The target is a TonB family protein from Sphingomonas.

Target sequence: MIAAFVTLLAAMQAQPASIATPPEIDSRPGRPLGVFPYPAEALRRRQEGTTVLSLHVSAKGRVTSCAVSQSSGADSLDQASCTFARTLRYRPARDASGNAVPAPTSFPMHWRLPPG

Starting minibinder sequence: SEEEDLEELLARLYQLKKYYQKPLREFKANGDDVDIIREIIEELEEKIRYYKRELEEVRRRRRERQQ

Structure prediction before any mutation:
């Protein structure tokens, strides 16, 4: 019985090597936030704010999951933020050996209306 | 290239301007205030004009290099 629990020492690898380079948005030509549609419901209610997203990026640089870590205060803006984020392309994270690996990243999306 | 980047940006700006035509009509039909949508459309039109000039300059410079 004691010998079976010695294998727990090998299981201490639950913390893999740290990510050496984080995911970075792959250079996209001129896609500022102002070119993504403002939801009509949020326009009607004049809702603004910042949605902070928690994303998972695959080793191929694709967004594989999106969750709202901080709400803008408007469900329509939060949903639109994830819809936009799924269109993003990233340079994937890399480990110390230079291998592309999946990794989480944070993405703030700012929703602002024209002044006036 | 810089030219291709500007062309893609302009295409996105035109698509976004087209997107707002439907909400504009719906707000008018409901009697909602349309000023915010008009302001967004005006800003898009200003950006389109600016980047069209930039694209014309980039294309002019390319033609000069090829001649």
């Amino acid at each position: 019985m004691i010998a079976a629990f010695v294998t727990l020492l090998a299981a201490m690898q639950a913390q893999p090597a740290s990510i050496a380079t984080p995911p970075e948005i792959d250079s996209r030509p001129g896609r500022p936030l102002g070119v993504f549609p403002y939801p009509a419901e949020a326009l009607r209610r004049r809702q603004e704010g910042t949605t902070v997203l928690s994303l998972h990026v695959s080793a191929k640089g694709r967004v594989t999951s999106c969750a709202v870590s901080q709400s803008s205060g408007a469900d329509s803006l939060d949903q639109a933020s994830c819809t936009f984020a799924r269109t993003l392309r990233y340079r994937p994270a890399r480990d110390a050996s230079g291998n592309a690996v999946p990794a989480p990243t944070s993405f703030p999306m700012h929703w602002r209306l024209p002044p006036g | 290239s810089e030219e291709e980047d500007l062309e893609e940006l302009l295409a996105r700006l035109y698509q976004l301007k087209k997107y707002y035509q439907k909400p504009l009509r719906e707000f008018k039909a409901n009697g909602d205030d349309v000023d915010i949508i008009r302001e967004i459309i005006e800003e898009l039109e200003e950006k389109i004009r600016y980047y069209k000039r930039e694209l014309e300059e980039v294309r002019r410079r390319r033609r000069e290099r090829q001649q």

All structures and binding effects described here were predicted by computation, not measured in a laboratory.

## Mutant 1

Tyr20His changed a tyrosine in the binder's first helix that hydrogen-bonded to the backbone of target Tyr38 and packed against Tyr38 and Leu43. The mutant was a far poorer predicted binder and could not be placed reliably on the target. Histidine probably lacked the reach to supply both the hydrogen bond and the packing.

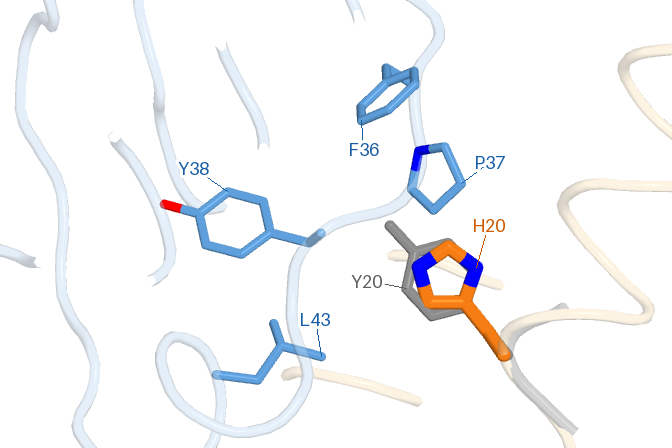
Tyr20His beside target Tyr38 and Leu43, with the old side chain in gray, the new one in orange and target residues in blue. Each close-up shows one of several predicted models, with close polar atoms joined by dashes; some don't hold up in repeat predictions, and the text doesn't count them.

## Mutant 2

Leu9Ile/Arg12Val/Asp32Ser replaced a leucine lying against target Gly30 and Pro32, an arginine near the like-charged target Arg31, and a loop aspartate paired with target Arg44. Predicted binding was much poorer, with no dependable pose. Losing the salt bridge may have outweighed any relief from repulsion, though the mutations were not separated.

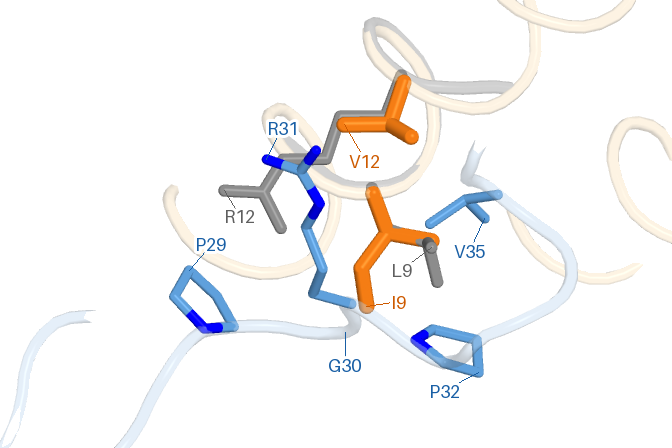
Arg12Val and Leu9Ile, overlaid on the parent's pose, near target Gly30, Arg31 and Pro32.

## Mutant 3

In Asp5Val/Tyr20Gln/Phe27Ala, Tyr20 changed along with an aspartate touching target Pro29 and a phenylalanine resting on target Leu43 and Arg44. This too was a far poorer predicted binder, and its placement was uncertain. Removing both aromatic rings from around target Leu43 plausibly cost too much nonpolar contact.

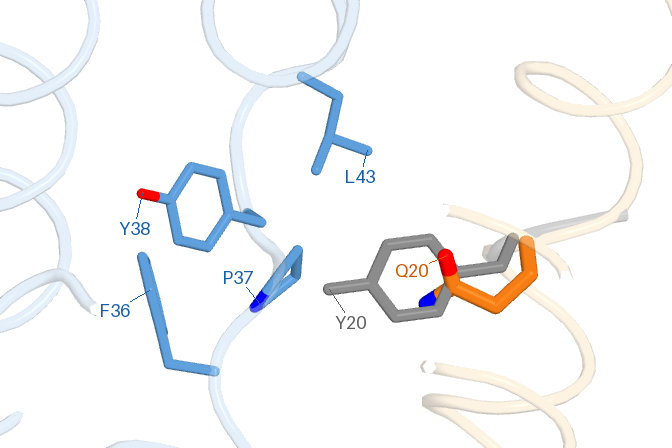
Tyr20Gln, overlaid on the parent's pose, near target Tyr38 and Leu43.

## Mutant 4

Glu39Arg reversed the charge of a second-helix residue that lay against target Pro114. Predicted binding was essentially unchanged, so the parent sequence stayed. The arginine kept that contact and reached target Gly116, hydrogen-bonding to its backbone, while binder Asp5 left target Pro29. The longer side chain fitted without an evident net gain.

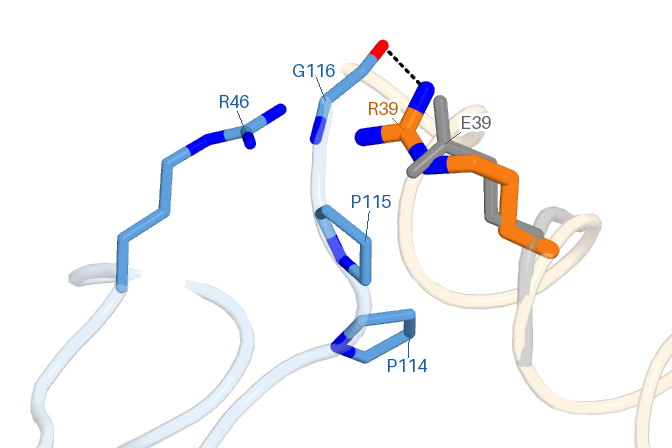
Glu39Arg beside target Pro114, Pro115 and Gly116.

## Mutant 5

Arg12Pro/Tyr19Met/Pro23Glu altered the arginine near target Arg31, a tyrosine that packed on target Pro37 and bonded to the Tyr38 backbone, and a proline against target Ala40. The result was a poorer predicted binder.

Met19 retained the packing but not the hydrogen bond, Glu23 only grazed Ala40, and binder Pro12 found no stable partner. Packing of Asp5 on target Pro29 and Tyr20 on target Tyr38 also disappeared. Besides these losses, the new proline may have disturbed the helix.

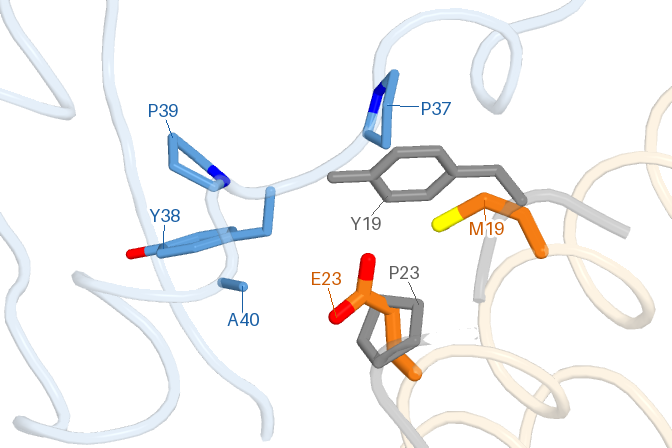
Tyr19Met and Pro23Glu beside target Pro37, Tyr38 and Ala40.

## Mutant 6

Glu8Asp shortened a first-helix side chain with no persistent target contact. It was neither a better nor a poorer predicted binder and was not kept. The aspartate merely brushed target Gly30, consistent with a conservative change at the interface's edge.

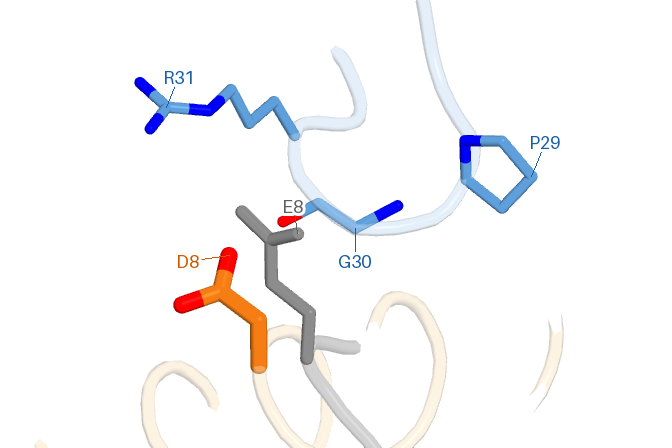
Glu8Asp near target Pro29, Gly30 and Arg31.

## Mutant 7

Asp5Met/Tyr19Val/Leu44His replaced the aspartate on target Pro29, the tyrosine on target Pro37 and Tyr38, and a second-helix leucine without steady target contact. Predicted binding fell sharply, and no reliable pose emerged. Valine cannot reproduce tyrosine's side-chain hydrogen bond, and histidine might have upset the binder's own packing, but neither effect was isolated.

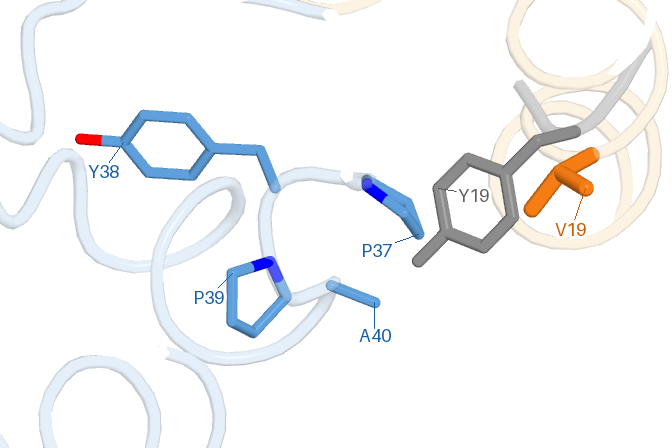
Tyr19Val near target Pro37 and Tyr38.

## Mutant 8

Asp5Val/Tyr20His/Glu39Met changed the residues contacting target Pro29, Tyr38 and Leu43, and Pro114, respectively. It was a much poorer predicted binder, with an unresolved binding mode. Tyr20His alone had done similar damage, so it was probably sufficient here.

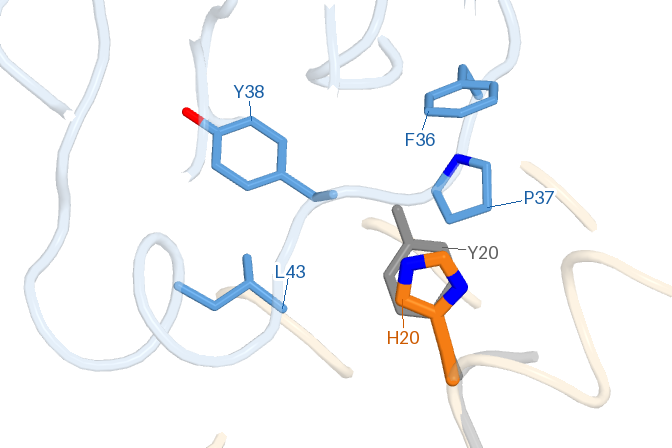
Tyr20His near target Phe36, Pro37, Tyr38 and Leu43.

## Mutant 9

Glu8Ile/Leu9Phe/Phe27Gln altered a glutamate without a regular partner, the leucine on target Gly30 and Pro32, and the phenylalanine on target Leu43 and Arg44. A far poorer predicted binder resulted, again without a trustworthy pose. Added bulk at position 9 and the lost ring at 27 were both plausible causes.

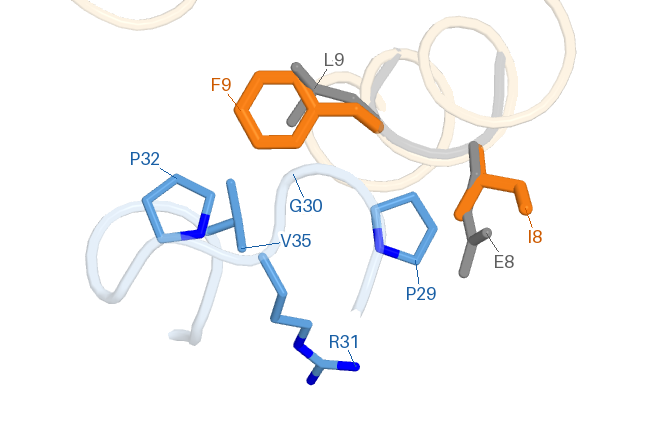
Leu9Phe and Glu8Ile, overlaid on the parent's pose, near target Gly30, Arg31 and Pro32.

## Mutant 10

Leu10Ile/Arg12Tyr/Glu39Arg changed a leucine with no steady target contact, the arginine near target Arg31, and the glutamate on target Pro114. This was a better predicted binder and became the parent sequence.

Tyr12 packed against target Val35 and hydrogen-bonded to its backbone. Arg39 lay along target Pro114 and Gly116, bonding to the Pro115 backbone, while Ile10 stayed out of contact. Since Glu39Arg alone had been neutral, exchanging a repulsive charge for a hydrogen bond at position 12 was the likeliest benefit, although it was not tested separately.

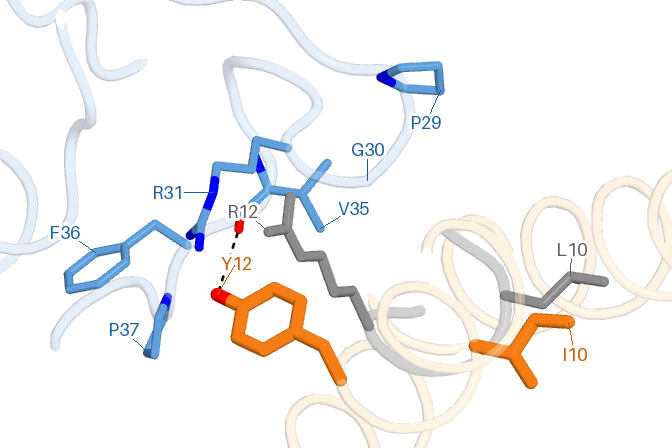
Arg12Tyr and Leu10Ile near target Arg31 and Val35.

## Mutant 11

Leu6Tyr/Leu9Gly/Gln21Glu changed three first-helix residues, of which only Leu9 had a steady contact, now with target Pro32 alone. The mutant was a far better predicted binder, and all three mutations were carried forward.

Tyr6 packed on target Pro29 and Gly30, Gly9 only skimmed target Gly30 and Pro32, and Glu21 had no lasting partner. Binder Asp5 gained packing against target Arg28 and Arg31 and a salt bridge to Arg28, although Ile36 left target Pro114. Removing the side chain at 9 may have let the helix settle against this arginine-rich loop, with Tyr6 supplying new packing, but the gain belongs to the combination.

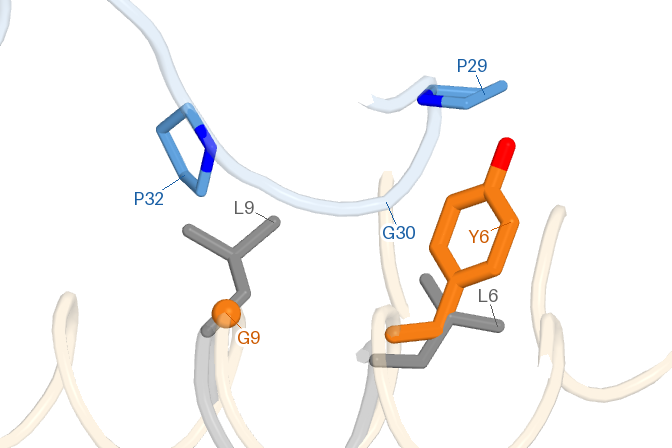
Leu9Gly and Leu6Tyr beside target Pro29, Gly30 and Pro32.

## Mutant 12

Tyr12Phe/Arg39Asn/Ile40Gly replaced the side chains then hydrogen-bonded to the backbones of target Val35 and Gly116, plus an isoleucine touching target Leu43 and Pro114. Predicted binding was far poorer, and no convincing pose was found. Phenylalanine lacks the hydroxyl, asparagine has less reach, and glycine offers little packing, so several losses probably added up.

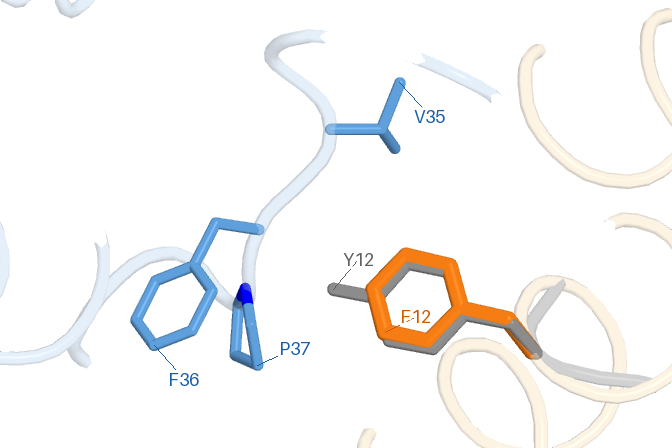
Tyr12Phe, overlaid on the parent's pose, near target Val35, Phe36 and Pro37.

## Mutant 13

Glu43Gln neutralized a second-helix residue lying against target Pro114. It gave a better predicted binder, which became the parent sequence. Glutamine kept the contact, and binder Ile36 regained its packing on Pro114. A neutral amide may be easier than a carboxylate to shield from water against a proline ring.

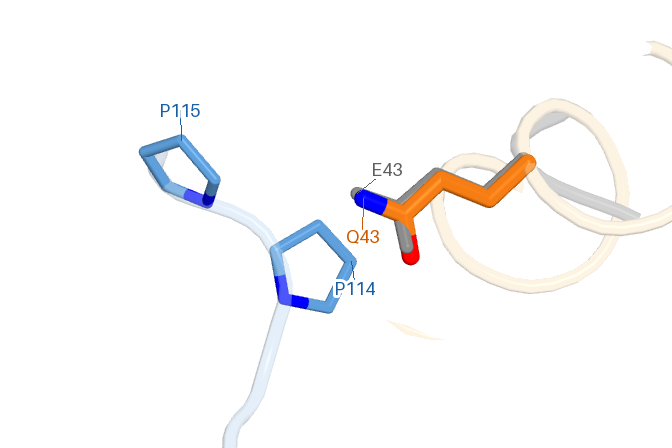
Glu43Gln beside target Pro114 and Pro115.

## Mutant 14

Gly9Tyr/Tyr12Leu/Arg39His changed the glycine skimming target Gly30 and Pro32 and the residues bonded to the backbones of target Val35 and Gly116. This mutant was a much poorer predicted binder.

Both hydrogen bonds vanished: Leu12 scarcely reached Val35, and His39 held only target Pro114. Tyr9 packed on target Pro32, but binder Leu13 lost that contact and Asp5 stopped packing against target Arg28 and Arg31, suggesting that the ring displaced the helix. New packing elsewhere, on target Pro37 and Leu43, did not compensate.

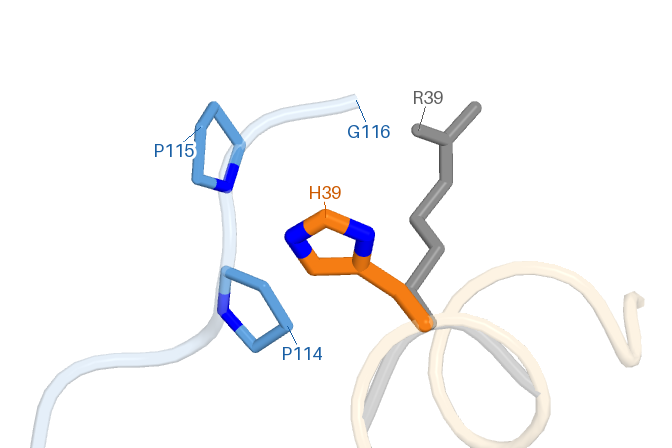
Arg39His beside target Pro114, Pro115 and Gly116.

## Mutant 15

Lys18Gly/Asp32Glu/Val34Thr altered the aspartate paired with target Arg44 and two residues lacking steady target contacts. Predicted binding stayed about level, and the parent sequence was retained. Glu32 preserved the salt bridge and added packing on Arg44, while Gly18 and Thr34 remained uninvolved. Binder Glu8 and Leu16 also gained packing on target Arg31 and Phe36, respectively. Either acid appeared able to serve at position 32.

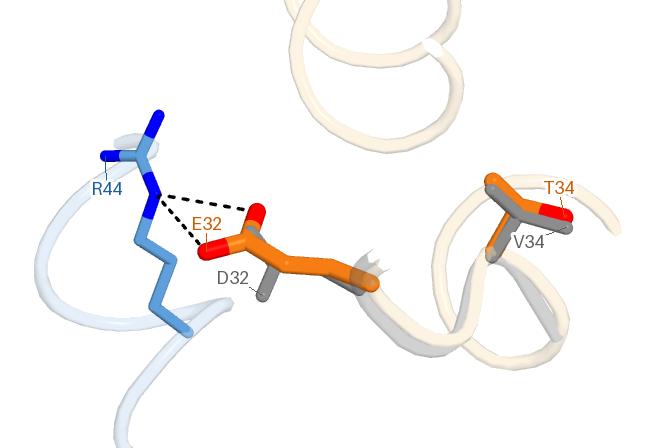
Asp32Glu and Val34Thr near target Arg44.

## Mutant 16

Asp5Tyr/Leu13Trp/Ile37Val replaced an aspartate salt-bridged to target Arg28 and Arg31, a leucine on target Pro32, and an isoleucine on target Leu43. The outcome was a far poorer predicted binder.

Tyr5 lay on target Pro29 and Gly30, which binder Tyr6 no longer touched, and the salt bridge from binder Glu8 to target Arg31 broke too. Trp13 spanned target Pro32 and Val35, while Val37 hardly reached Leu43. The lost charge pairing probably outweighed the new packing.

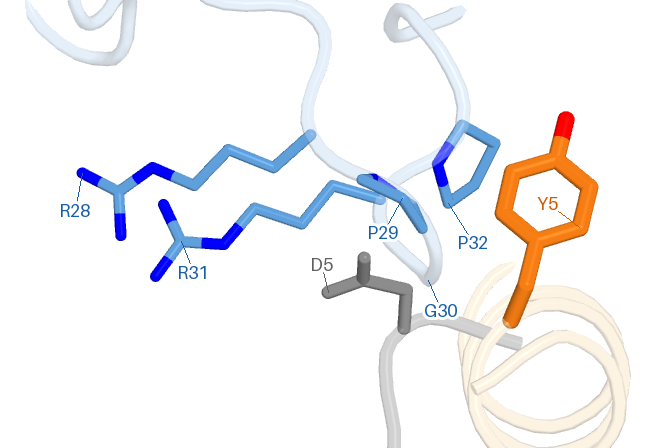
Asp5Tyr beside target Arg28, Pro29, Gly30 and Arg31.

## Mutant 17

Asp32Glu/Ile37Ala/Ile40Leu changed the partners of target Arg44, Leu43 and Pro114, respectively. Predicted binding was far poorer. Glu32 kept the salt bridge, Ala37 lost contact, and Leu40 touched target Tyr38, Leu43 and Pro114, with binder Ile36 also reaching Leu43. Asp32Glu had been tolerated in mutant 15, pointing toward the isoleucine replacements, though the contacts alone did not explain so large a drop.

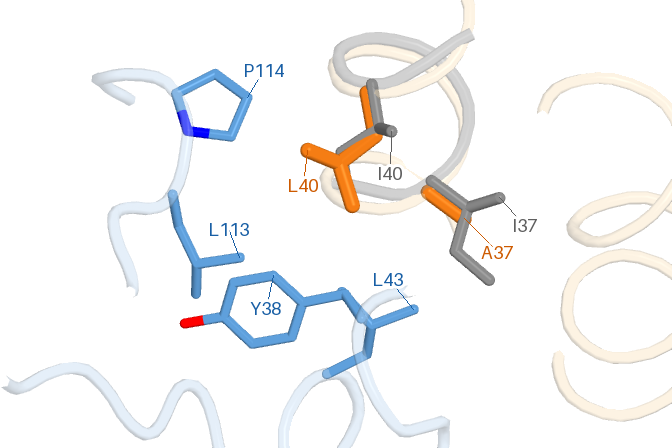
Ile40Leu and Ile37Ala near target Tyr38, Leu43, Leu113 and Pro114.

## The final design

Mutant 13 was the best overall, a far better predicted binder than the start, with a confidently modelled interface. It carried Leu6Tyr/Leu9Gly/Leu10Ile/Arg12Tyr/Gln21Glu/Glu39Arg/Glu43Gln.

Final sequence: SEEEDYEEGIAYLYQLKKYYEKPLREFKANGDDVDIIRRIIEQLEEKIRYYKRELEEVRRRRRERQQ

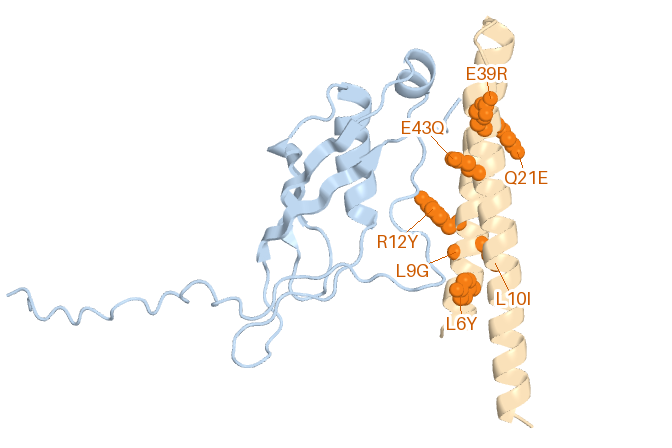
The final complex, with the target in pale blue, the binder in pale orange and the side chains that differ from the start as orange spheres.

The predictions favored tyrosines along the binder's first helix, where their hydroxyls could reach exposed target backbone: Tyr12 to Val35, and Tyr19 and Tyr20 to Tyr38. They also favored acids opposite the target's arginines, with Asp5 and Glu8 facing the Arg28–Arg31 loop, aspartate or glutamate at 32 facing Arg44, and Asp33 facing Arg46. Beside that loop, Tyr6 together with Gly9 suited target Pro29 through Pro32.

Nonpolar packing completed the modelled interface, with binder Leu13 and Tyr51 on target Pro32, Leu16 on Val35 and Pro37, Pro23 on Ala40, Phe27 and Ile37 on Leu43, and Ile36 and Ile40 on Pro114. Next to target Pro114, neutral glutamine was preferred to glutamate at binder position 43, and arginine fitted at 39 without helping alone.

The predictions argued most directly against replacing Tyr20. Evidence from combined mutations also discouraged losing the other backbone-binding tyrosines or the acid at 5, putting a ring at 9, and shrinking the side chains at 27, 37 or 40.